# A minibinder against Chryseolinea RimI

The starting design was a 66-residue minibinder modelled against a helix of the ribosomal protein S18 acetylase RimI from Chryseolinea.

Target sequence: MLEMRPAIFDDYPAIANLHTISWQQHYRGIFSKYFLNNQVERNRWVLWHRRMSVPLENQRVTVAIHDNALVGFACLFLNDDPVFGSLLDNLHVVASHHGLGIGRSLIETCARQLLSSNTSKLYLWVFEKNEKAKSFYERLGGIHVENIEKKLEDGSSAVACRYVWHDVSNLIR

Starting design: MVDFKEVMKIVNERYDKELSEEERKDVYIFVKDYLEKFPDEDDIDKVLKYVDMYIKDYKGKNWKFV

The two are predicted to dock like this:
């Protein structure tokens, strides 16, 4: 049985681990091999310890639970940008649970959080090389509006694509 | 092995006037938890870099890709 709920502090180790594994599996050729093999665990642990210890007022973290295991999460920042609206900073699902609609369920939960907060614009960044993620967001009605070159945590650079939803009510059916 | 008290001495010296009492307590807990999680850490400069990131990136300016 799949359940969506707000993250609690004690979720942070599982979220950090899922984030680490997701980056190791999907971001080869974007981040350096050295960073992914030797540094990403500490990097993601530090991030999630911070986010869950002292959350920003506009932070909303949702976890997906299946058979008592954390199988996905989404991190949303409400009203992050005055032009583009709220930011979906992360959306990850364990590889074994891809294709079960969990990613869609997570972004729909984020959409409801926006609407209950009287806002409807959403944006995110996808690495240009991440064709699977770009296809996923395009099928959900996300519109590609620009690219930027982004300096990454390992000192390398990559092109990121901004995707926007002008009204997230289109995500909820 | 990185010493907790040595880390906190340097943090207090670097950020003496930048952290509230609450924020200093948050950093104290973070360093304690980090060294417990990674007891084989032997590079104090790496720990201090993560402390700096903890303090400066708190505002969510570091975005991540799906």
């Amino acid at each position: 049985m799949l359940e969506m709920r707000p993250a609690i502090f004690d979720d942070y180790p599982a979220i950090a681990n899922l984030h680490t594994i997701s980056w190791q599996q999907h971001y080869r050729g974007i981040f350096s091999k050295y960073f992914l093999n030797n540094q990403v665990e500490r990097n993601r642990w530090v991030l999630w310890h911070r986010r869950m210890s002292v959350p920003l007022e506009n932070q909303r973290v949702t976890v997906a639970i299946h058979d008592n295991a954390l199988v996905g999460f989404a991190c949303l920042f409400l009203n992050d940008d005055p032009v583009f609206g709220s930011l979906l900073d992360n959306l990850h699902v364990v590889a074994s649970h891809h294709g079960l609609g969990i990613g869609r369920s997570l972004i729909e939960t984020c959409a409801r959080q926006l609407l209950s907060s009287n806002t409807s614009k959403l944006y995110l960044w996808v690495f240009e090389k991440n064709e699977k993620a770009k296809s996923f967001y395009e099928r959900l009605g996300g519109i590609h509006v620009e690219n930027i070159e982004k300096k990454l945590e390992d000192g390398s650079s990559a092109v990121a694509c901004r995707y926007v939803w002008h009204d997230v009510s289109n995500l909820i059916r | 092995m990185v010493d907790f008290k040595e880390v906190m001495k340097i943090v207090n010296e670097r950020y003496d006037k930048e952290l509230s009492e609450e924020e200093r307590k948050d950093v104290y807990i973070f360093v304690k938890d980090y060294l417990e999680k990674f007891p084989d850490e032997d590079d104090i400069d790496k720990v201090l870099k993560y402390v700096d990131m903890y303090i400066k990136d708190y505002k969510g300016k570091n975005w991540k890709f799906v």

The binder's second and third helices and the loop between them covered the target from Glu41 to Val54. Binder residues Phe30, Tyr34, Phe38 and Tyr50 gathered around the target's Trp45 and Val46, while Asp40 and Glu41 formed salt bridges with the target's Arg42. The binder's tail reached toward the target's Phe127 and Lys150.

All structures and binding effects here were computed, not measured. Each candidate was compared with the parent sequence, the best design up to that point.

## Candidate 1

The tail received serine in place of Lys64 and methionine in place of Val66. The lysine had only grazed the target's Asp89, and the valine its Tyr27, Asn90 and Trp125. The modelled interaction got stronger, and both substitutions entered the parent sequence.

Ser64 hydrogen-bonded to the target's Arg51, Asp89 and Asn90. Met66 made backbone hydrogen bonds and lay against the target's Trp125, Val126 and Phe127. A better-seated tail may explain the gain, though neither substitution can be credited alone.

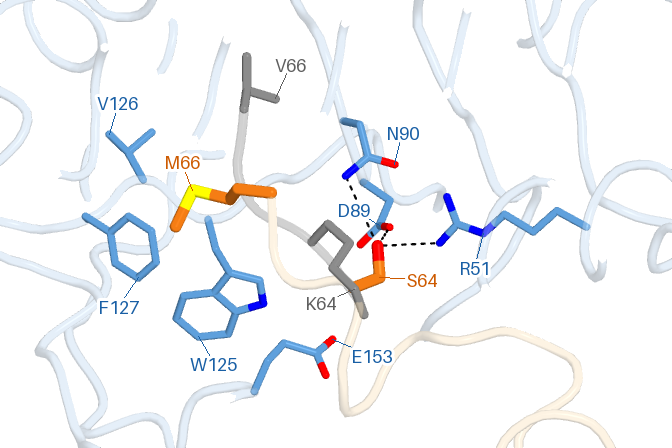
Ser64 and Met66 near the target's Arg51, Asp89, Asn90 and Trp125, with old side chains gray, new ones orange and target residues blue. Here and below, any dashes link polar atoms that lie close in one sampled model; the description keeps to bonds found in a majority of the models.

## Candidate 2

Serine went in place of the tail's Phe65, which had rested against the target's Trp125, Phe127, Lys150 and Ala160. Predicted affinity was essentially unchanged, and the parent stayed. The serine merely brushed the target's Trp23, Asp89 and Asn90, suggesting that the ring's contacts had contributed little.

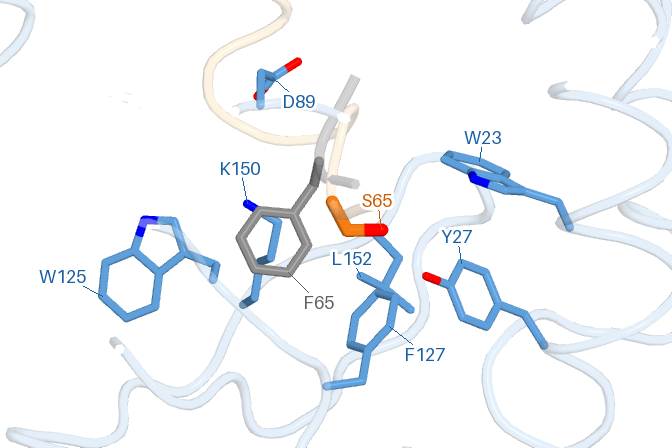
Serine in place of Phe65, with the target's Trp23, Trp125, Phe127 and Lys150.

## Candidate 3

In the third helix, phenylalanine was put in place of Tyr50, a neighbor of the target's Arg42, Asn43 and Val46. The substitution was computed to be roughly neutral and was not kept. Phenylalanine met the same residues, so the hydroxyl appeared dispensable.

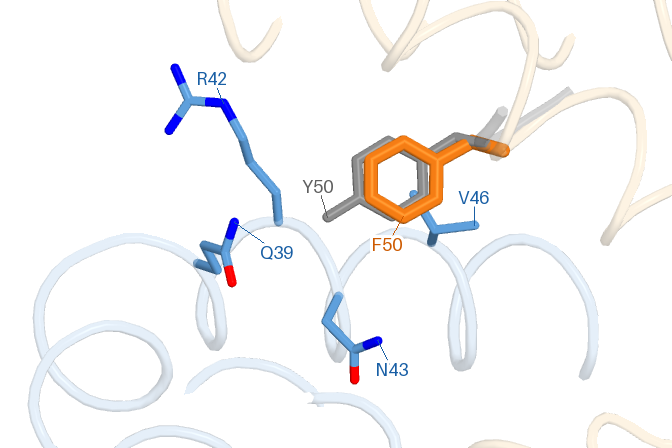
Phenylalanine in place of Tyr50, beside the target's Arg42, Asn43 and Val46.

## Candidate 4

This candidate had threonine in place of Phe38, a loop residue lying against the target's Glu41, Arg42 and Trp45. Predicted affinity fell sharply, and the parent was retained. No reliable binding arrangement emerged. Threonine was probably too small to cover the tryptophan and the long side chains beside it.

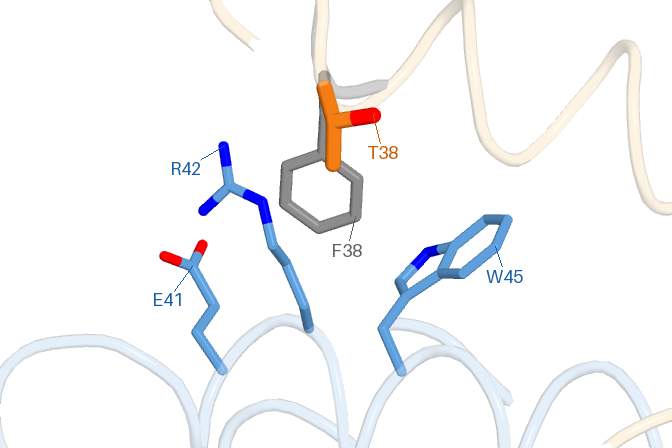
Threonine in place of Phe38, overlaid on the parent's pose by the target's Glu41, Arg42 and Trp45.

## Candidate 5

Arginine was tried in place of Tyr34, which hydrogen-bonded to the target's Arg42 and nestled against that residue, Trp45 and Val46. The modelled interaction got much weaker, and the candidate was dropped. Its position on the target was uncertain. Losing the ring likely cost a close nonpolar fit, and a positive charge near the target's Arg42 may have added to the loss.

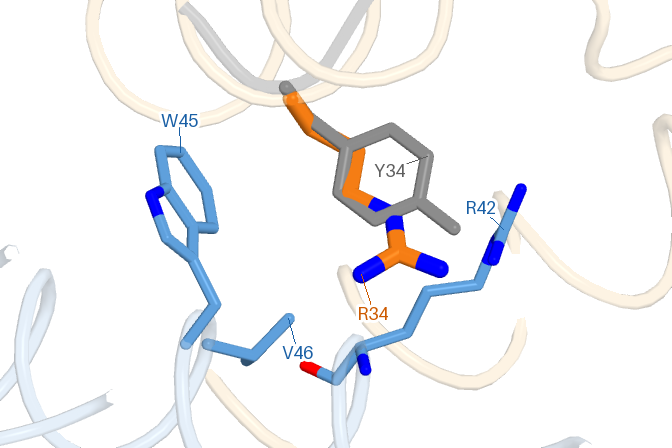
Arginine in place of Tyr34, overlaid on the parent's pose near the target's Arg42, Trp45 and Val46.

## Candidate 6

Tryptophan in place of Phe30 was paired with alanine in place of Ser64. The phenylalanine had touched the target's Trp45, Val46 and His49, and the serine had hydrogen-bonded to its Arg51, Asp89 and Asn90. The pair was computed to be strongly unfavorable and was discarded.

Trp30 lost contact with the target's Trp45, while Ala64, lacking a hydroxyl, made none of the serine's hydrogen bonds. Either loss could have been responsible.

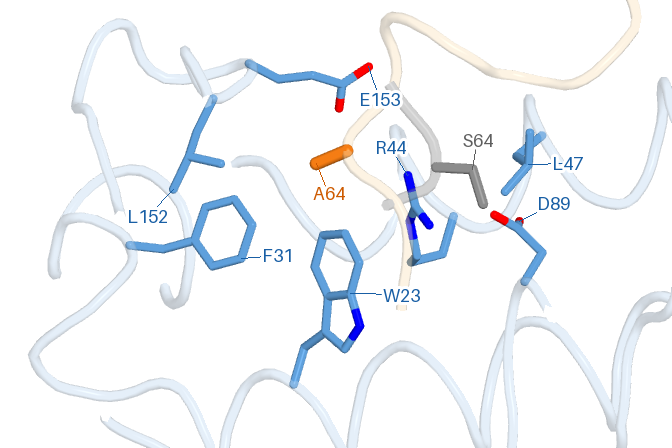
Alanine in place of Ser64, with the target's Trp23, Arg44, Leu47 and Asp89.

## Candidate 7

At the edge of the interface, methionine went in place of Asp26, which touched the target's Val54. Predicted affinity held about level, leaving the parent as it was. Methionine also reached the target's Arg50, but extra contact at this rim apparently mattered little.

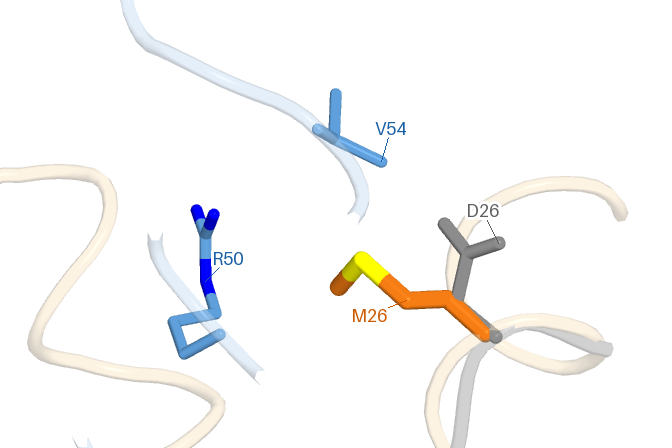
Methionine in place of Asp26, next to the target's Arg50 and Val54.

## Candidate 8

The substitutions were glutamate in place of Tyr34 and histidine in place of Tyr50. Both tyrosines had contacted the target's Arg42 and Val46, and Tyr34 also its Trp45. Predicted affinity fell steeply, so neither was adopted.

The complex could not be modelled with confidence. More polar side chains plausibly suited this largely nonpolar patch poorly, although their separate effects were unknown.

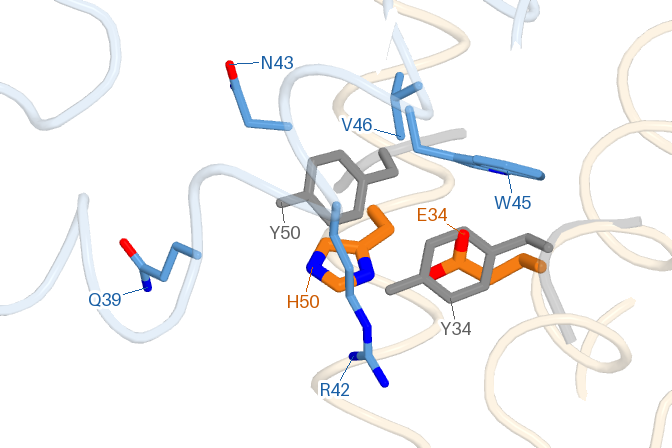
Glutamate in place of Tyr34 and histidine in place of Tyr50, with the target's Arg42, Trp45 and Val46.

## Candidate 9

Here tyrosine stood in place of Phe30, and glutamate in place of Phe65. The first ring had met the target's Trp45, Val46 and His49, and the second the patch around its Phe127. The modelled interaction became far weaker, and the parent stood.

Tyr30 kept the same partners, while Glu65 only skimmed the target's Trp23 and Asn90. Since serine had been tolerated at position 65, losing that ring was an insufficient explanation. The new charge or the added hydroxyl might have been at fault.

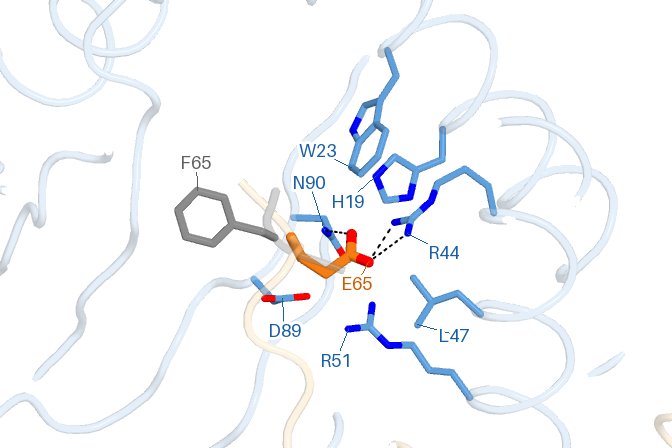
Glutamate in place of Phe65, with the target's Trp23, Asp89 and Asn90.

## Candidate 10

Glutamate was introduced in place of both Asp26, beside the target's Val54, and Lys37, against its Trp45. The combination was computed to be unfavorable and was set aside.

Both glutamates retained those neighbors, though some tail contacts disappeared. A lysine can interact favorably with an aromatic face in a way that glutamate cannot, but the pairing left this explanation untested.

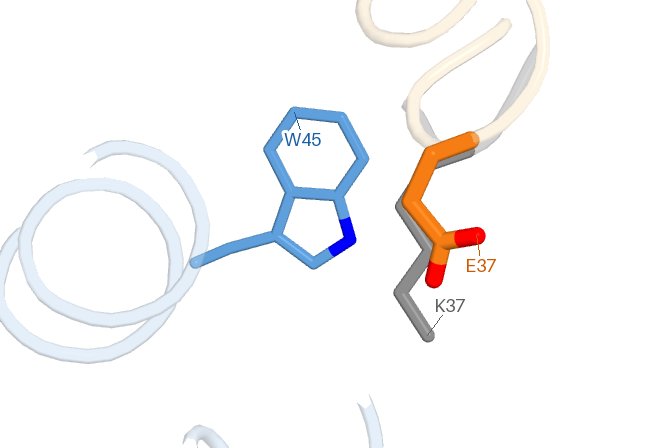
Glutamate in place of Lys37, beside the target's Trp45.

## Candidate 11

Valine in place of Tyr34 came with glutamine in place of Phe65. The old rings had lain against the target's Arg42, Trp45 and Val46, and around its Phe127, respectively. Predicted affinity fell a long way, and the parent was kept.

The binder shifted, and Gln65 hydrogen-bonded to the target's Arg44 and Glu153. Val34 scarcely reached the target's Trp45, with which the binder's Phe30 and Asp33 lost contact. This was consistent with a need for the ring at position 34, without isolating it.

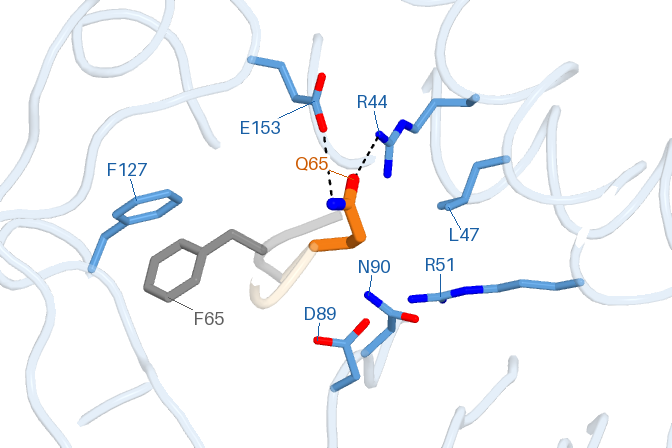
Glutamine in place of Phe65, near the target's Arg44, Leu47, Asp89 and Glu153.

## Candidate 12

The third helix received tryptophan in place of Tyr54, which had leaned on the target's Arg50 and shared a backbone hydrogen bond with it. Predicted affinity rose, and this became the parent sequence.

Trp54 preserved those contacts, spread onto the target's Val46, His49 and Val54, and hydrogen-bonded to that histidine. The binder shifted, bringing its Met53 against the target's Val46 and Leu47. The larger ring probably covered this stretch of helix more fully while supplying a hydrogen-bond donor.

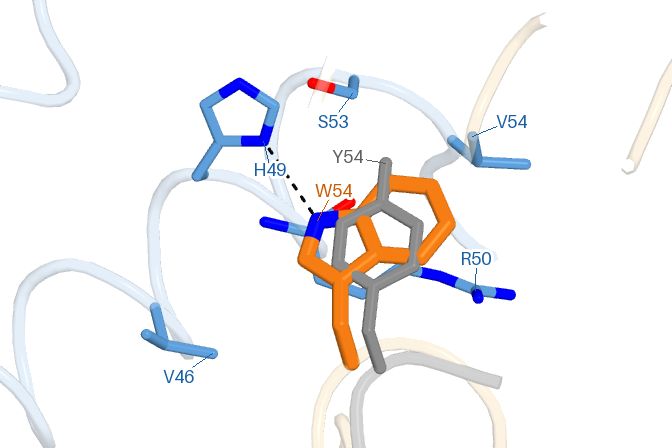
Tryptophan in place of Tyr54, among the target's Val46, His49, Arg50 and Val54.

## Candidate 13

Histidine was tested in place of Asp26, still adjacent to the target's Val54. The modelled interaction was about as strong as before, and the parent remained. Histidine touched the same valine, again suggesting a tolerant edge position.

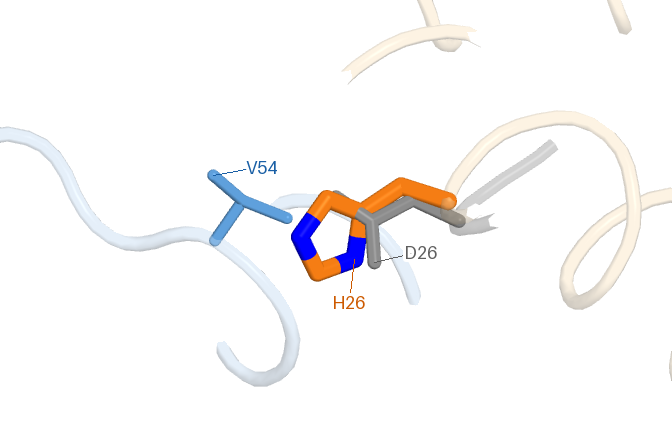
Histidine in place of Asp26, beside the target's Val54.

## Candidate 14

This candidate carried tryptophan in place of Phe38 and arginine in place of Met66. The phenylalanine had covered the target's Glu41, Arg42 and Trp45, while the methionine by now only grazed its Leu91. Predicted affinity hardly moved, and neither substitution was carried forward.

Trp38 kept the same partners and Arg66 made only glancing contacts. The binder shifted, losing the salt bridge from its Asp40 to the target's Arg42. Another large aromatic seemed acceptable at position 38, although the two effects could have offset each other.

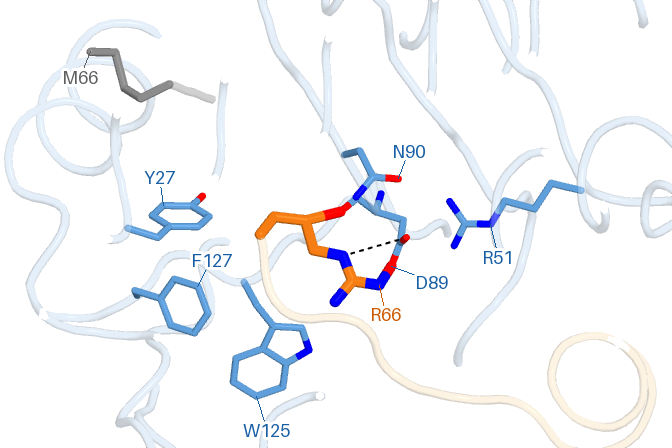
Arginine in place of Met66, with the target's Tyr27, Asp89, Asn90, Trp125 and Phe127.

## Candidate 15

The second helix took isoleucine in place of Phe30 and histidine in place of Tyr34. Both old rings had pressed against the target's Trp45 and Val46, with Tyr34 also hydrogen-bonding to its Arg42. The result was computed to be highly unfavorable and was not pursued. No dependable pose was found, perhaps because smaller side chains left this patch poorly covered.

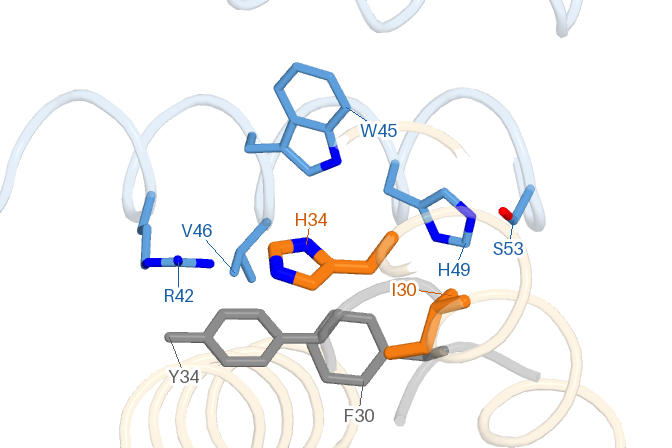
Isoleucine in place of Phe30 and histidine in place of Tyr34, with the target's Arg42, Trp45, Val46 and His49.

## Candidate 16

Serine was again put in place of Phe65, which in this parent had no consistent target contact. Predicted affinity stayed much the same, as did the parent sequence. Ser65 formed a backbone hydrogen bond with the target's Leu91, which needs no particular side chain and brought no evident benefit.

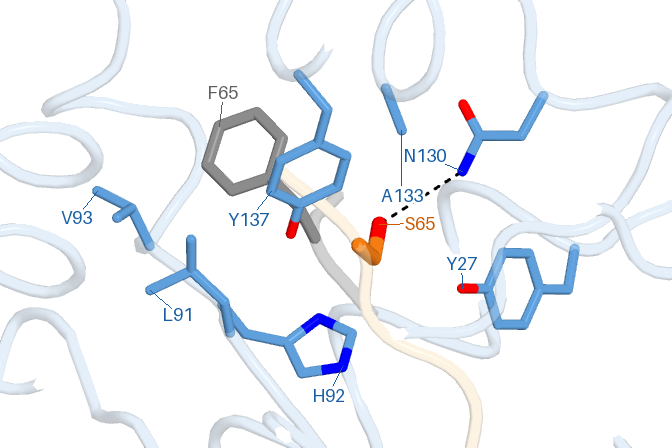
Serine in place of Phe65, near the target's Tyr27, Leu91 and His92.

## The final design and what the target favored

Candidate 12 was the best overall, carrying Trp54, Ser64 and Met66. Its interface was modelled with confidence, and its predicted affinity exceeded that of the starting design.

Final design: MVDFKEVMKIVNERYDKELSEEERKDVYIFVKDYLEKFPDEDDIDKVLKYVDMWIKDYKGKNWSFM

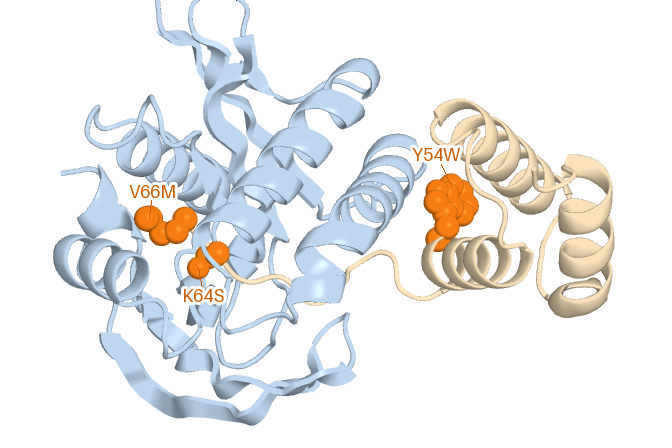
The final complex, with the target pale blue, the binder pale orange and side chains differing from the start as orange spheres.

The predictions favored an aromatic cluster around the target's Arg42, Trp45, Val46 and His49. On the binder, that meant tyrosine at position 34, a large aromatic at 38, tyrosine or phenylalanine at 50, and tryptophan at 54, extending coverage toward the target's Val54. Phenylalanine was the safest choice at 30, although its replacements were only tested in pairs. The binder's Asp33 hydrogen-bonded to the target's His49, and its Asp40 and Glu41 complemented the target's Arg42, but these residues were never varied.

Binder position 26 accepted methionine or histidine, and position 65 accepted serine. Ser64 and Met66 helped together, though neither held a firm contact in the final model. The predictions argued against small or charged replacements within the aromatic cluster and, less conclusively, against glutamate at binder position 37 or 65.